User: The target is cytochrome c from a Flavobacteriales bacterium.

Target sequence: MVLKSFLFGLVLLSLACSDNSQEPLTGTPMEKGEQLYQIHCARCHGSDGSKGASGAKNLKDSQLGKAEIMQIIFNGKGVMPSYKNTIKGDSSIIWLADYVQALRK

Starting nanobody, numbered sequentially: EVQLQASGGGFVQPGGSLRLSCAASGYTDSFVVYGWFRQAPGKEREFVSAINILDGEKTYYADSVKGRFTISRDNSKNTVYLQMNSLRAEDTATYYCAPSEFFTGVRDPSRYDYWGQGTQVTVSS

Folding the sequences together gives this model.
């Protein structure tokens, strides 16, 4: 009885495979921006924005305005891919752009 | 602070043309959409046109103005224009421009802030 149901593993694998890192964002707008940054950006830019992995720009030195940051996230630039289909919704891109600007301090 | 200045209104005969301008000043670096709205006396404000600078300068028009009005932007002057051709009496209104940080729901006036005084357009024979 116990062997047939739970050891099939299919239920666990299905749950793990179905969760494509679409976990809900939590907290304040700035905290949500940080979560988005850690999910999508930190691998190349570093957790504080200063790493240039894979040719990524140093975000702490950037003087870009918010709309220009949003445009780069939305459309991509150079080796950086477009995120318009990955990060959906006005609020998410706005929160991420605000967090990226905060890294400059 | 953000300031928007709409200008270029006036009196014109039916079939005539006007070009409106919207100059934005102050801290404008967060705006990705600019919209034109109009309001006739005793009526609700209605959407006219918008331009989304985030997505290839995509443009939007109310059905009543499509084909007659053209929105454009001068990136170097941070100025948005509305070219109005084939004007009709029903185009008579105060025209307002406003910016937005949001790039969806661009026809909804609640997406916009910093409404200026507007500019009067009067189409009359």
């Amino acid at each position: 009885m116990v062997l047939k149901s739970f050891l099939f593993g299919l239920v666990l694998l299905s749950l793990a495979c179905s969760d494509n890192s679409q976990e809900p964002l939590t907290g304040t707008p700035m905290e949500k921006g940080e979560q988005l940054y850690q999910i999508h950006c930190a691998r190349c830019h570093g957790s504080d924005g200063s790493k240039g992995a894979s040719g990524a720009k140093n975000l702490k030195d950037s003087q870009l305005g918010k709309a220009e940051i949003m445009q780069i996230i939305f459309n991509g630039k150079g080796v950086m891919p477009s995120y318009k289909n990955t990060i959906k919704g006005d609020s998410s891109i706005i929160w991420l752009a605000d967090y990226v600007q905060a890294l400059r301090k | 602070e953000v300031q928007l200045q709409a200008s270029g209104g006036g009196f014109v005969q039916p079939g005539g043309s006007l070009r409106l301008s919207c100059a934005a000043s102050g801290y404008t670096d967060s705006f990705v959409v600019y919209g034109w709205f109009r309001q006739a006396p005793g009526k609700e404000r209605e959407f006219v046109s918008a331009i989304n600078i985030l997505d290839g300068e995509k443009t939007y028009y109310a059905d009543s103005v499509k084909g007659r009005f053209t929105i454009s932007r001068d990136n170097s002057k941070n100025t948005v224009y509305l070219q109005m051709n084939s004007l009709r009496a029903e185009d008579t209104a105060t025209y307002y421009c406003a910016p937005s940080e949001f790039f969806t729901g661009v026809r909804d006036p609640s997406r916009y802030d910093y409404w200026g005084q507007g500019t009067q357009v009067t189409v009359s024979s």

Advisor: All structures and binding outcomes here are computed predictions, not experimental measurements.

User: The first candidate is F102Y in the binder's CDR3, where Phe102 rests against target Asp90 and Ile94. Is it predicted to gain or lose affinity?

Advisor: Neither; predicted affinity is conserved. Tyr102 touches the same two residues, so the added hydroxyl seems to contribute little. The starting design stays.

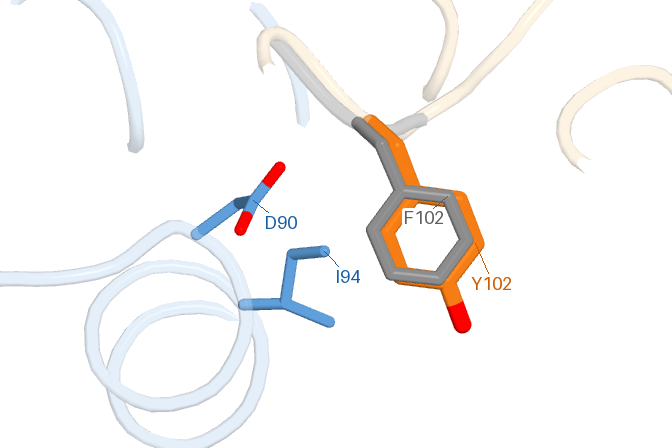
F102Y beside target Asp90 and Ile94, with the old side chain gray, the new one orange and target residues blue. In every panel, a dashed line is a polar contact in that particular model; the text follows the consensus of the predictions, so the two can differ.

User: Binder Ser30 touches target Lys66, while Phe103 meets target Met70, Phe74, Asp90 and Ile93, with a backbone hydrogen bond to Asp90. Are S30E and F103L likely to reinforce the interaction?

Advisor: No, it is predicted to be severely undermined, and both are dropped. No reliable bound arrangement emerges. Leucine may cover that largely hydrophobic patch less well than a ring, but either substitution could be responsible.

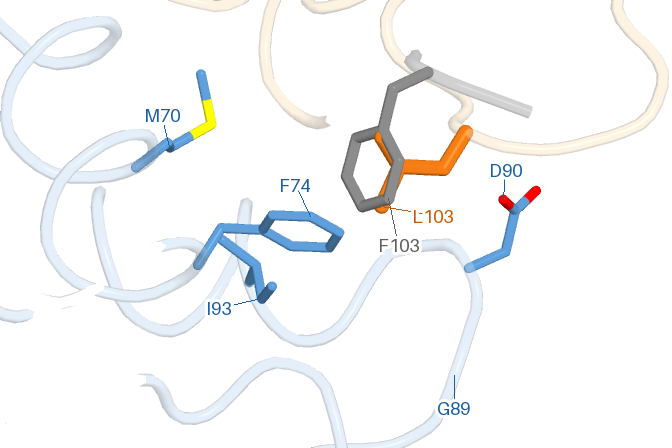
F103L with target Met70, Phe74, Asp90 and Ile93.

User: What do S30W and L54I do to the modelled strength of the complex? Binder Ser30 touches target Lys66, and Leu54 in CDR2 lies against target Met70, Gln71 and Phe74, its backbone bonded to Asn75.

Advisor: They strengthen it in the prediction, making this the best design so far. Both positions keep their partners, and binder Arg111 gains a salt bridge to target Asp90. Tryptophan may offer the lysine a broader surface, and isoleucine may fit more snugly, but this candidate cannot separate them.

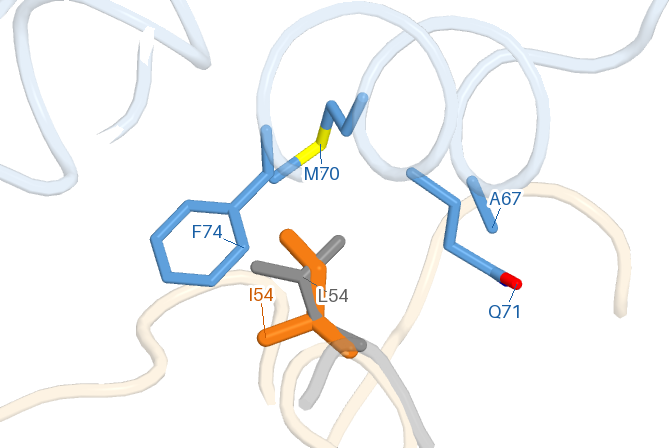
L54I with target Ala67, Met70, Gln71 and Phe74.

User: Binder Asp55 touches target Phe74, and Glu101 forms a salt bridge with target Lys66 and contacts Ile94. Does adding D55N and E101I gain or lose predicted affinity?

Advisor: It loses a great deal of predicted affinity, so neither is kept. The binder has no dependable placement. Both substitutions remove a negative charge, and isoleucine cannot form the Lys66 bridge, which is one plausible cause.

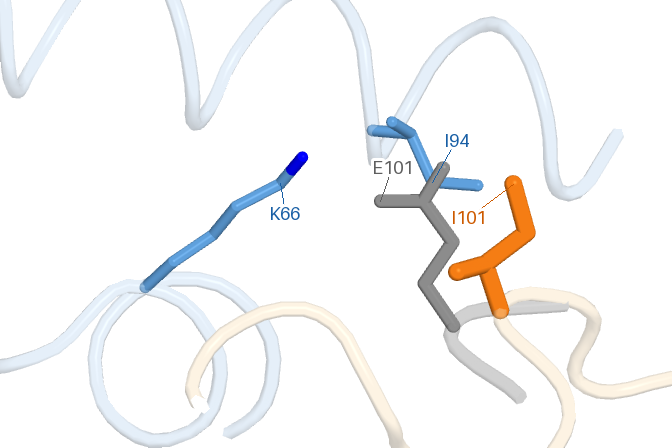
E101I with target Lys66 and Ile94.

User: Are V32T and I54L likely to reinforce the interaction? Binder Val32 in CDR1 contacts target Ala67 and Met70, and Ile54 sits against target Met70, Gln71 and Phe74.

Advisor: No, the prediction is that they undermine it, so Val32 and Ile54 stay. The contacts are unchanged and do not explain this. Threonine's hydroxyl may suit its nonpolar neighbours poorly, or leucine may fit less well.

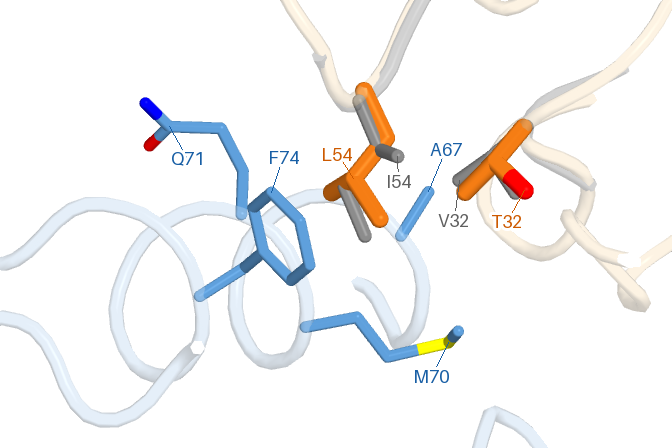
I54L and V32T with target Ala67, Met70, Gln71 and Phe74.

User: Binder Ile53 only grazes target Gln71, and Phe102 contacts target Asp90 and Ile94. What do I53W and F102Y do to the strength of the complex?

Advisor: They are predicted to strengthen it, and both join the best design so far. Trp53 makes a backbone hydrogen bond to Gln71, while Tyr102 keeps the old contacts. Binder Asp55 gains a salt bridge to target Lys84, and Arg111 loses its bridge to target Asp90. Since F102Y alone is neutral in the starting design, Trp53 is the likelier contributor, perhaps by repositioning CDR2.

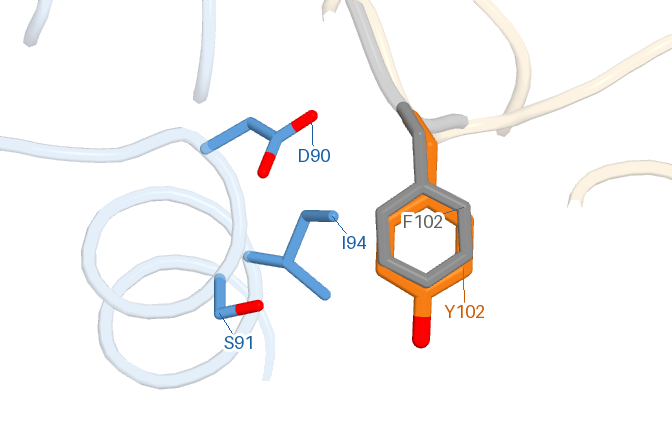
F102Y with target Asp90, Ser91 and Ile94.

User: In CDR1, binder Asp29 touches target Gly65 and forms backbone-to-backbone hydrogen bonds with Lys66 and Ala67. Does D29T gain or lose affinity against the best design so far?

Advisor: It loses predicted affinity heavily and is discarded. Thr29 keeps the backbone bonds but loses the Gly65 contact. A side chain branching so near the backbone may fit poorly where the target's loop enters a helix.

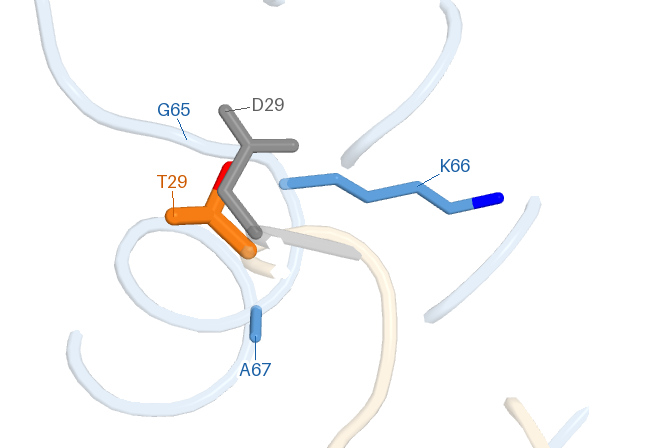
D29T with target Gly65, Lys66 and Ala67.

User: Binder Trp53 bonds through its backbone to target Gln71, and Phe103 lies against target Met70, Phe74 and Asp90. Is the interaction likely to be reinforced by W53F and F103Q?

Advisor: No, it is expected to be greatly undermined, and neither carries forward. No credible binding geometry appears. Polar glutamine is probably a poor partner for Met70 and Phe74, though the smaller ring at binder position 53 may also matter.

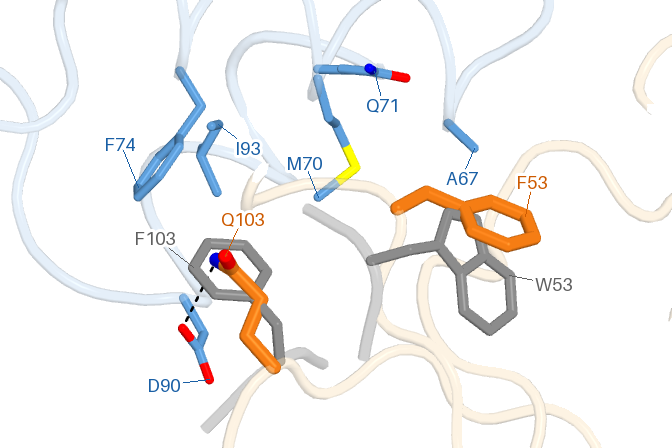
F103Q and W53F with target Met70, Gln71, Phe74 and Asp90.

User: What do D29E and Y102V do to the strength of the complex? Binder Asp29 meets target Gly65 through Ala67, and Tyr102 touches target Asp90 and Ile94.

Advisor: They sharply weaken the predicted complex and are set aside. Its structure is too uncertain to show contacts. Glutamate may be too long for its site, or valine too small to replace the ring.

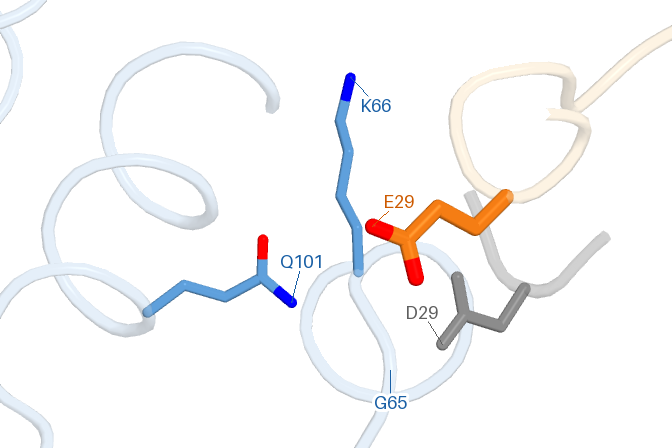
D29E with target Gly65, Lys66 and Gln101.

User: With binder Asp29 against target Gly65, and Val32 against target Ala67, does a candidate with D29N and V32P gain or lose affinity?

Advisor: Its computed affinity falls steeply, so the best design so far stands. The binder finds no convincing position. Proline restricts the backbone and removes an amide hydrogen, which could distort CDR1, although this pair alone cannot assign blame.

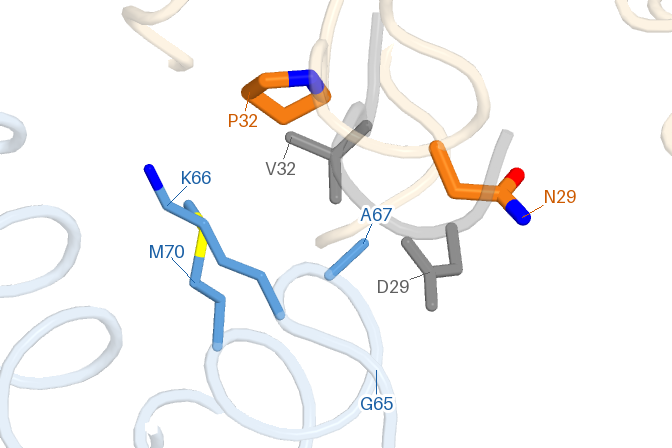
D29N and V32P with target Gly65, Lys66, Ala67 and Met70.

User: Binder Glu101 pairs with target Lys66 and touches Ile94, while Phe103 contacts target Met70, Phe74 and Asp90. Are E101R and F103W likely to reinforce the interaction?

Advisor: No, they are predicted to undermine it and are not kept. Arg101 still touches Ile94 but loses the salt bridge, putting a positive charge near the lysine. Trp103 keeps Phe74 and Asp90 but trades Met70 for target Ile93. Either the charge reversal or the bulkier ring could account for the loss.

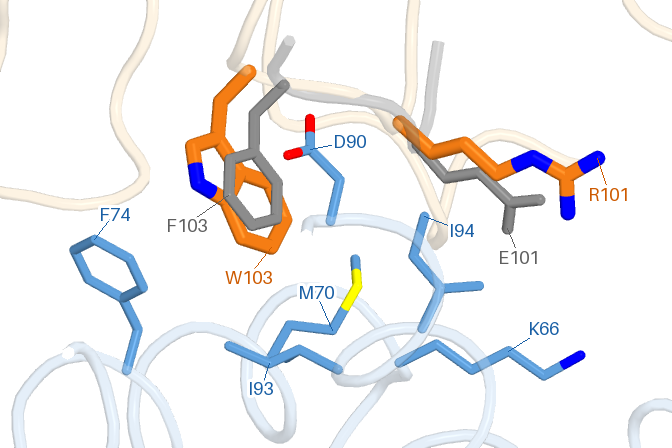
F103W and E101R with target Lys66, Met70, Phe74, Asp90, Ile93 and Ile94.

User: What does I54L alone do to the strength of the complex? Binder Ile54 contacts target Met70, Gln71 and Phe74, with a backbone bond to Asn75.

Advisor: It weakens the modelled complex, so Ile54 remains. Leucine keeps those contacts, but neighbouring Asp55 loses its salt bridge to target Lys84. This isolates a preference for isoleucine, whose branching may hold CDR2 in a more suitable shape.

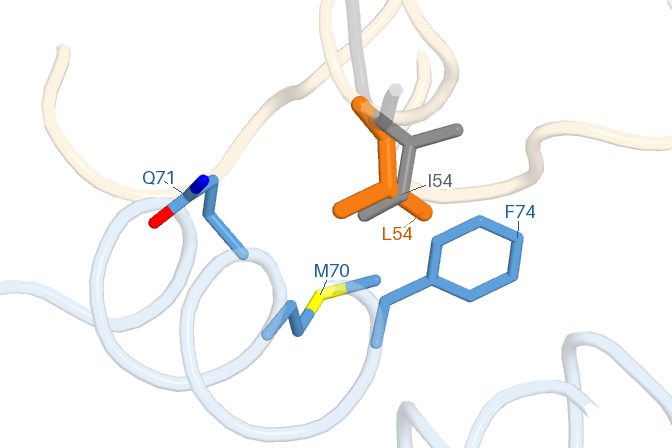
I54L with target Met70, Gln71 and Phe74.

User: Does D29N by itself gain or lose affinity? Binder Asp29 has its contact with target Gly65 and its backbone bonds to Lys66 and Ala67.

Advisor: Neither; predicted affinity is about the same, and Asp29 stays. Asn29 preserves all those contacts, while binder Asp55 reaches target Asn75 and Arg111 regains its bridge to target Asp90. Shape thus seems more important than charge at position 29, and proline becomes the main suspect in the earlier pairing with V32P.

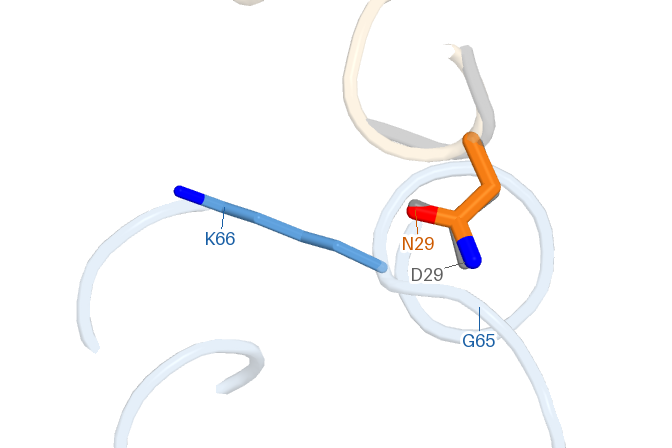
D29N with target Gly65 and Lys66.

User: Binder Thr104 in CDR3 leans on target Asp90 and hydrogen-bonds to it through both backbone and side chain. Is T104S likely to reinforce the interaction?

Advisor: No, the prediction leaves it much as it is, and Thr104 stays. Serine retains both kinds of hydrogen bond but loses the packing, suggesting that threonine's methyl adds little.

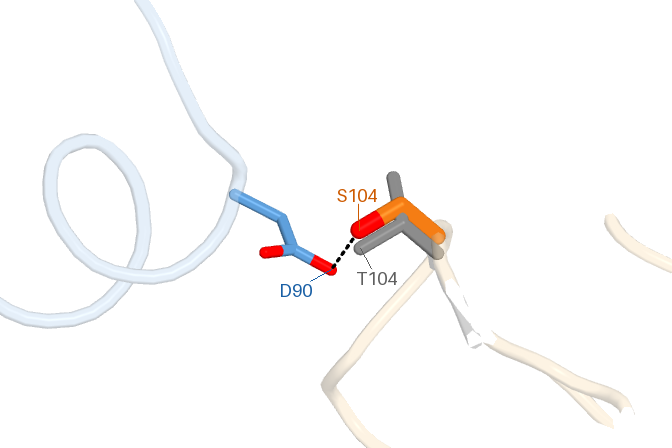
T104S with target Asp90.

User: What does D29W do to the strength of the complex, given that binder Asp29 sits against target Gly65, Lys66 and Ala67?

Advisor: It is predicted to weaken it greatly and is rejected. No trustworthy bound structure results. The large indole probably cannot fit where the two backbones approach so closely.

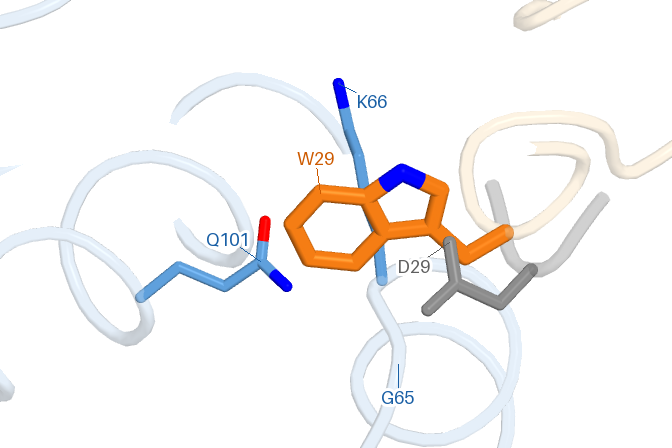
D29W laid onto the earlier design's pose, with target Gly65, Lys66 and Gln101.

User: Binder Asp29 bonds to the backbone of target Lys66 and Ala67, and Thr104 bonds to target Asp90. Does combining D29L and T104D gain or lose affinity?

Advisor: It loses much of its predicted affinity, and both are dropped. The binding geometry is unresolved. Asp104 would put a negative charge beside Asp90, and leucine may suit the polar backbone site poorly; either could be the cause.

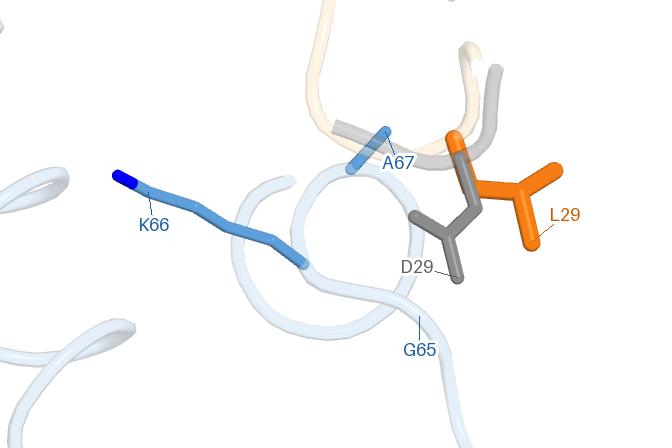
D29L laid onto the earlier design's pose, with target Gly65, Lys66 and Ala67.

User: Is T104I likely to reinforce the interaction? Binder Thr104 touches target Asp90 and bonds to it through its hydroxyl and backbone.

Advisor: Yes, it is predicted to be reinforced, giving a new best design so far. Ile104 gives up the side-chain bond, keeps the backbone bond and lies against both Gly89 and Asp90 of the target. Binder Asp55 gains contact with target Asn75, and Arg111 bridges to Asp90. Those two gains also accompany the neutral D29N, so the broader nonpolar contact is the likelier explanation.

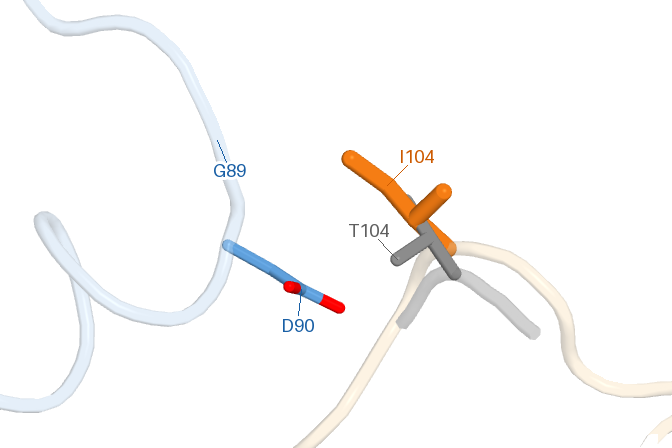
T104I with target Gly89 and Asp90.

User: Binder Asp29 adjoins target Gly65, and Glu101 pairs with target Lys66 and touches Ile94. What do D29F and E101Y do to the strength of the complex?

Advisor: Its computed strength drops sharply, so neither is adopted. The binder cannot be placed with any certainty. A ring at position 29 may crowd the target backbone, and tyrosine lacks the charge to pair with Lys66.

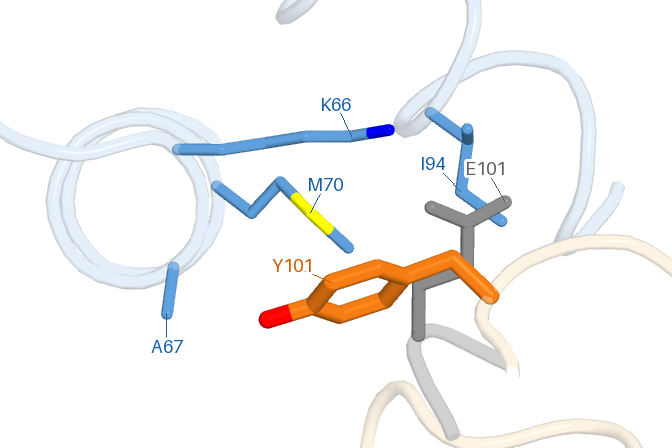
E101Y with target Lys66, Ala67, Met70 and Ile94.

User: Binder Phe31 just brushes target Ala67, and Ile104 contacts target Gly89 and Asp90. Does a candidate with F31L and I104Y gain or lose affinity?

Advisor: It loses predicted affinity and is not kept. Both positions retain their contacts, but the binder's CDR2 suffers: Trp53 loses its bond to target Gln71, and Asp55 loses target Asn75 and Lys84. Either substitution might shift the loops or tilt the binder.

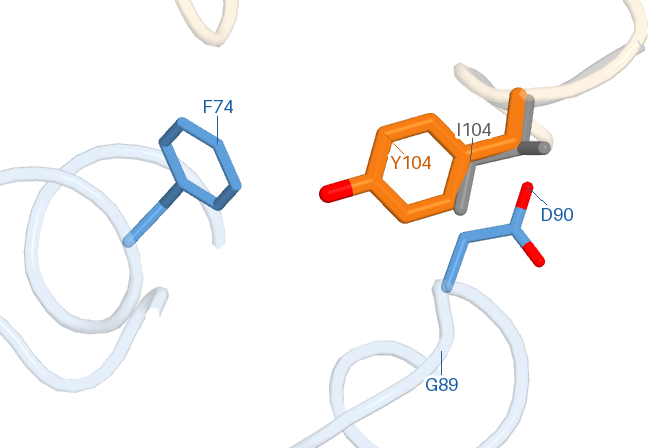
I104Y with target Phe74, Gly89 and Asp90.

User: Which design is best overall?

Advisor: The one carrying S30W, I53W, L54I, F102Y and T104I. Its predicted interface is far better than the starting one, and is modelled with moderate confidence.

Final sequence: EVQLQASGGGFVQPGGSLRLSCAASGYTDWFVVYGWFRQAPGKEREFVSAINWIDGEKTYYADSVKGRFTISRDNSKNTVYLQMNSLRAEDTATYYCAPSEYFIGVRDPSRYDYWGQGTQVTVSS

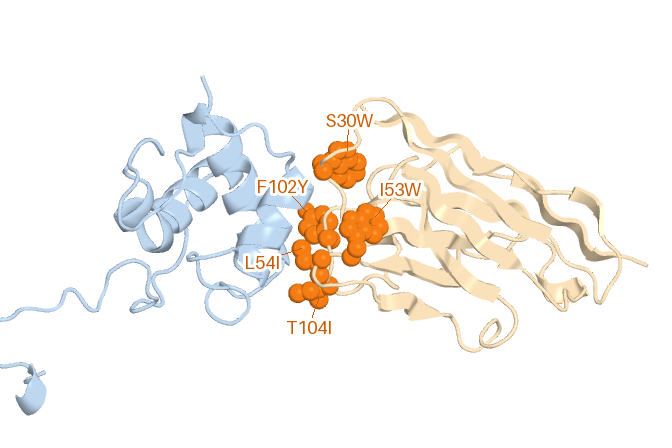
The whole final complex, with the target pale blue, the binder pale orange and side chains that differ from the start as orange spheres.

User: What does this target want from a binder?

Advisor: The predictions favor hydrophobic cover for the target's helical Met70 and Phe74, supplied by binder Ile54 and Phe103. Isoleucine is preferred to leucine at 54. Phenylalanine is the safest choice at 103, although its replacements all come paired with other substitutions.

Where target Gly65 leads into Lys66 and Ala67, they favor backbone hydrogen bonds from a compact aspartate or asparagine at binder position 29. Target Lys66 also receives a salt bridge from binder Glu101 and contact from Trp30, whose separate benefit is untested. In CDR2, the favored design has Trp53 bonding to target Gln71 and Asp55 pairing with target Lys84.

Around target Gly89, Asp90 and Ile94, they favor phenylalanine or tyrosine at binder position 102 and isoleucine at 104, where a hydroxyl appears dispensable. The backbones of 103 and 104, together with binder Arg111, provide polar partners for Asp90.

The predictions argue most directly against threonine or tryptophan at binder position 29. On the weaker evidence of paired substitutions, they also discourage other long or bulky residues there, proline at 32, losing the negative charge at 101, losing the ring at 102 or 103, and aspartate or tyrosine at 104.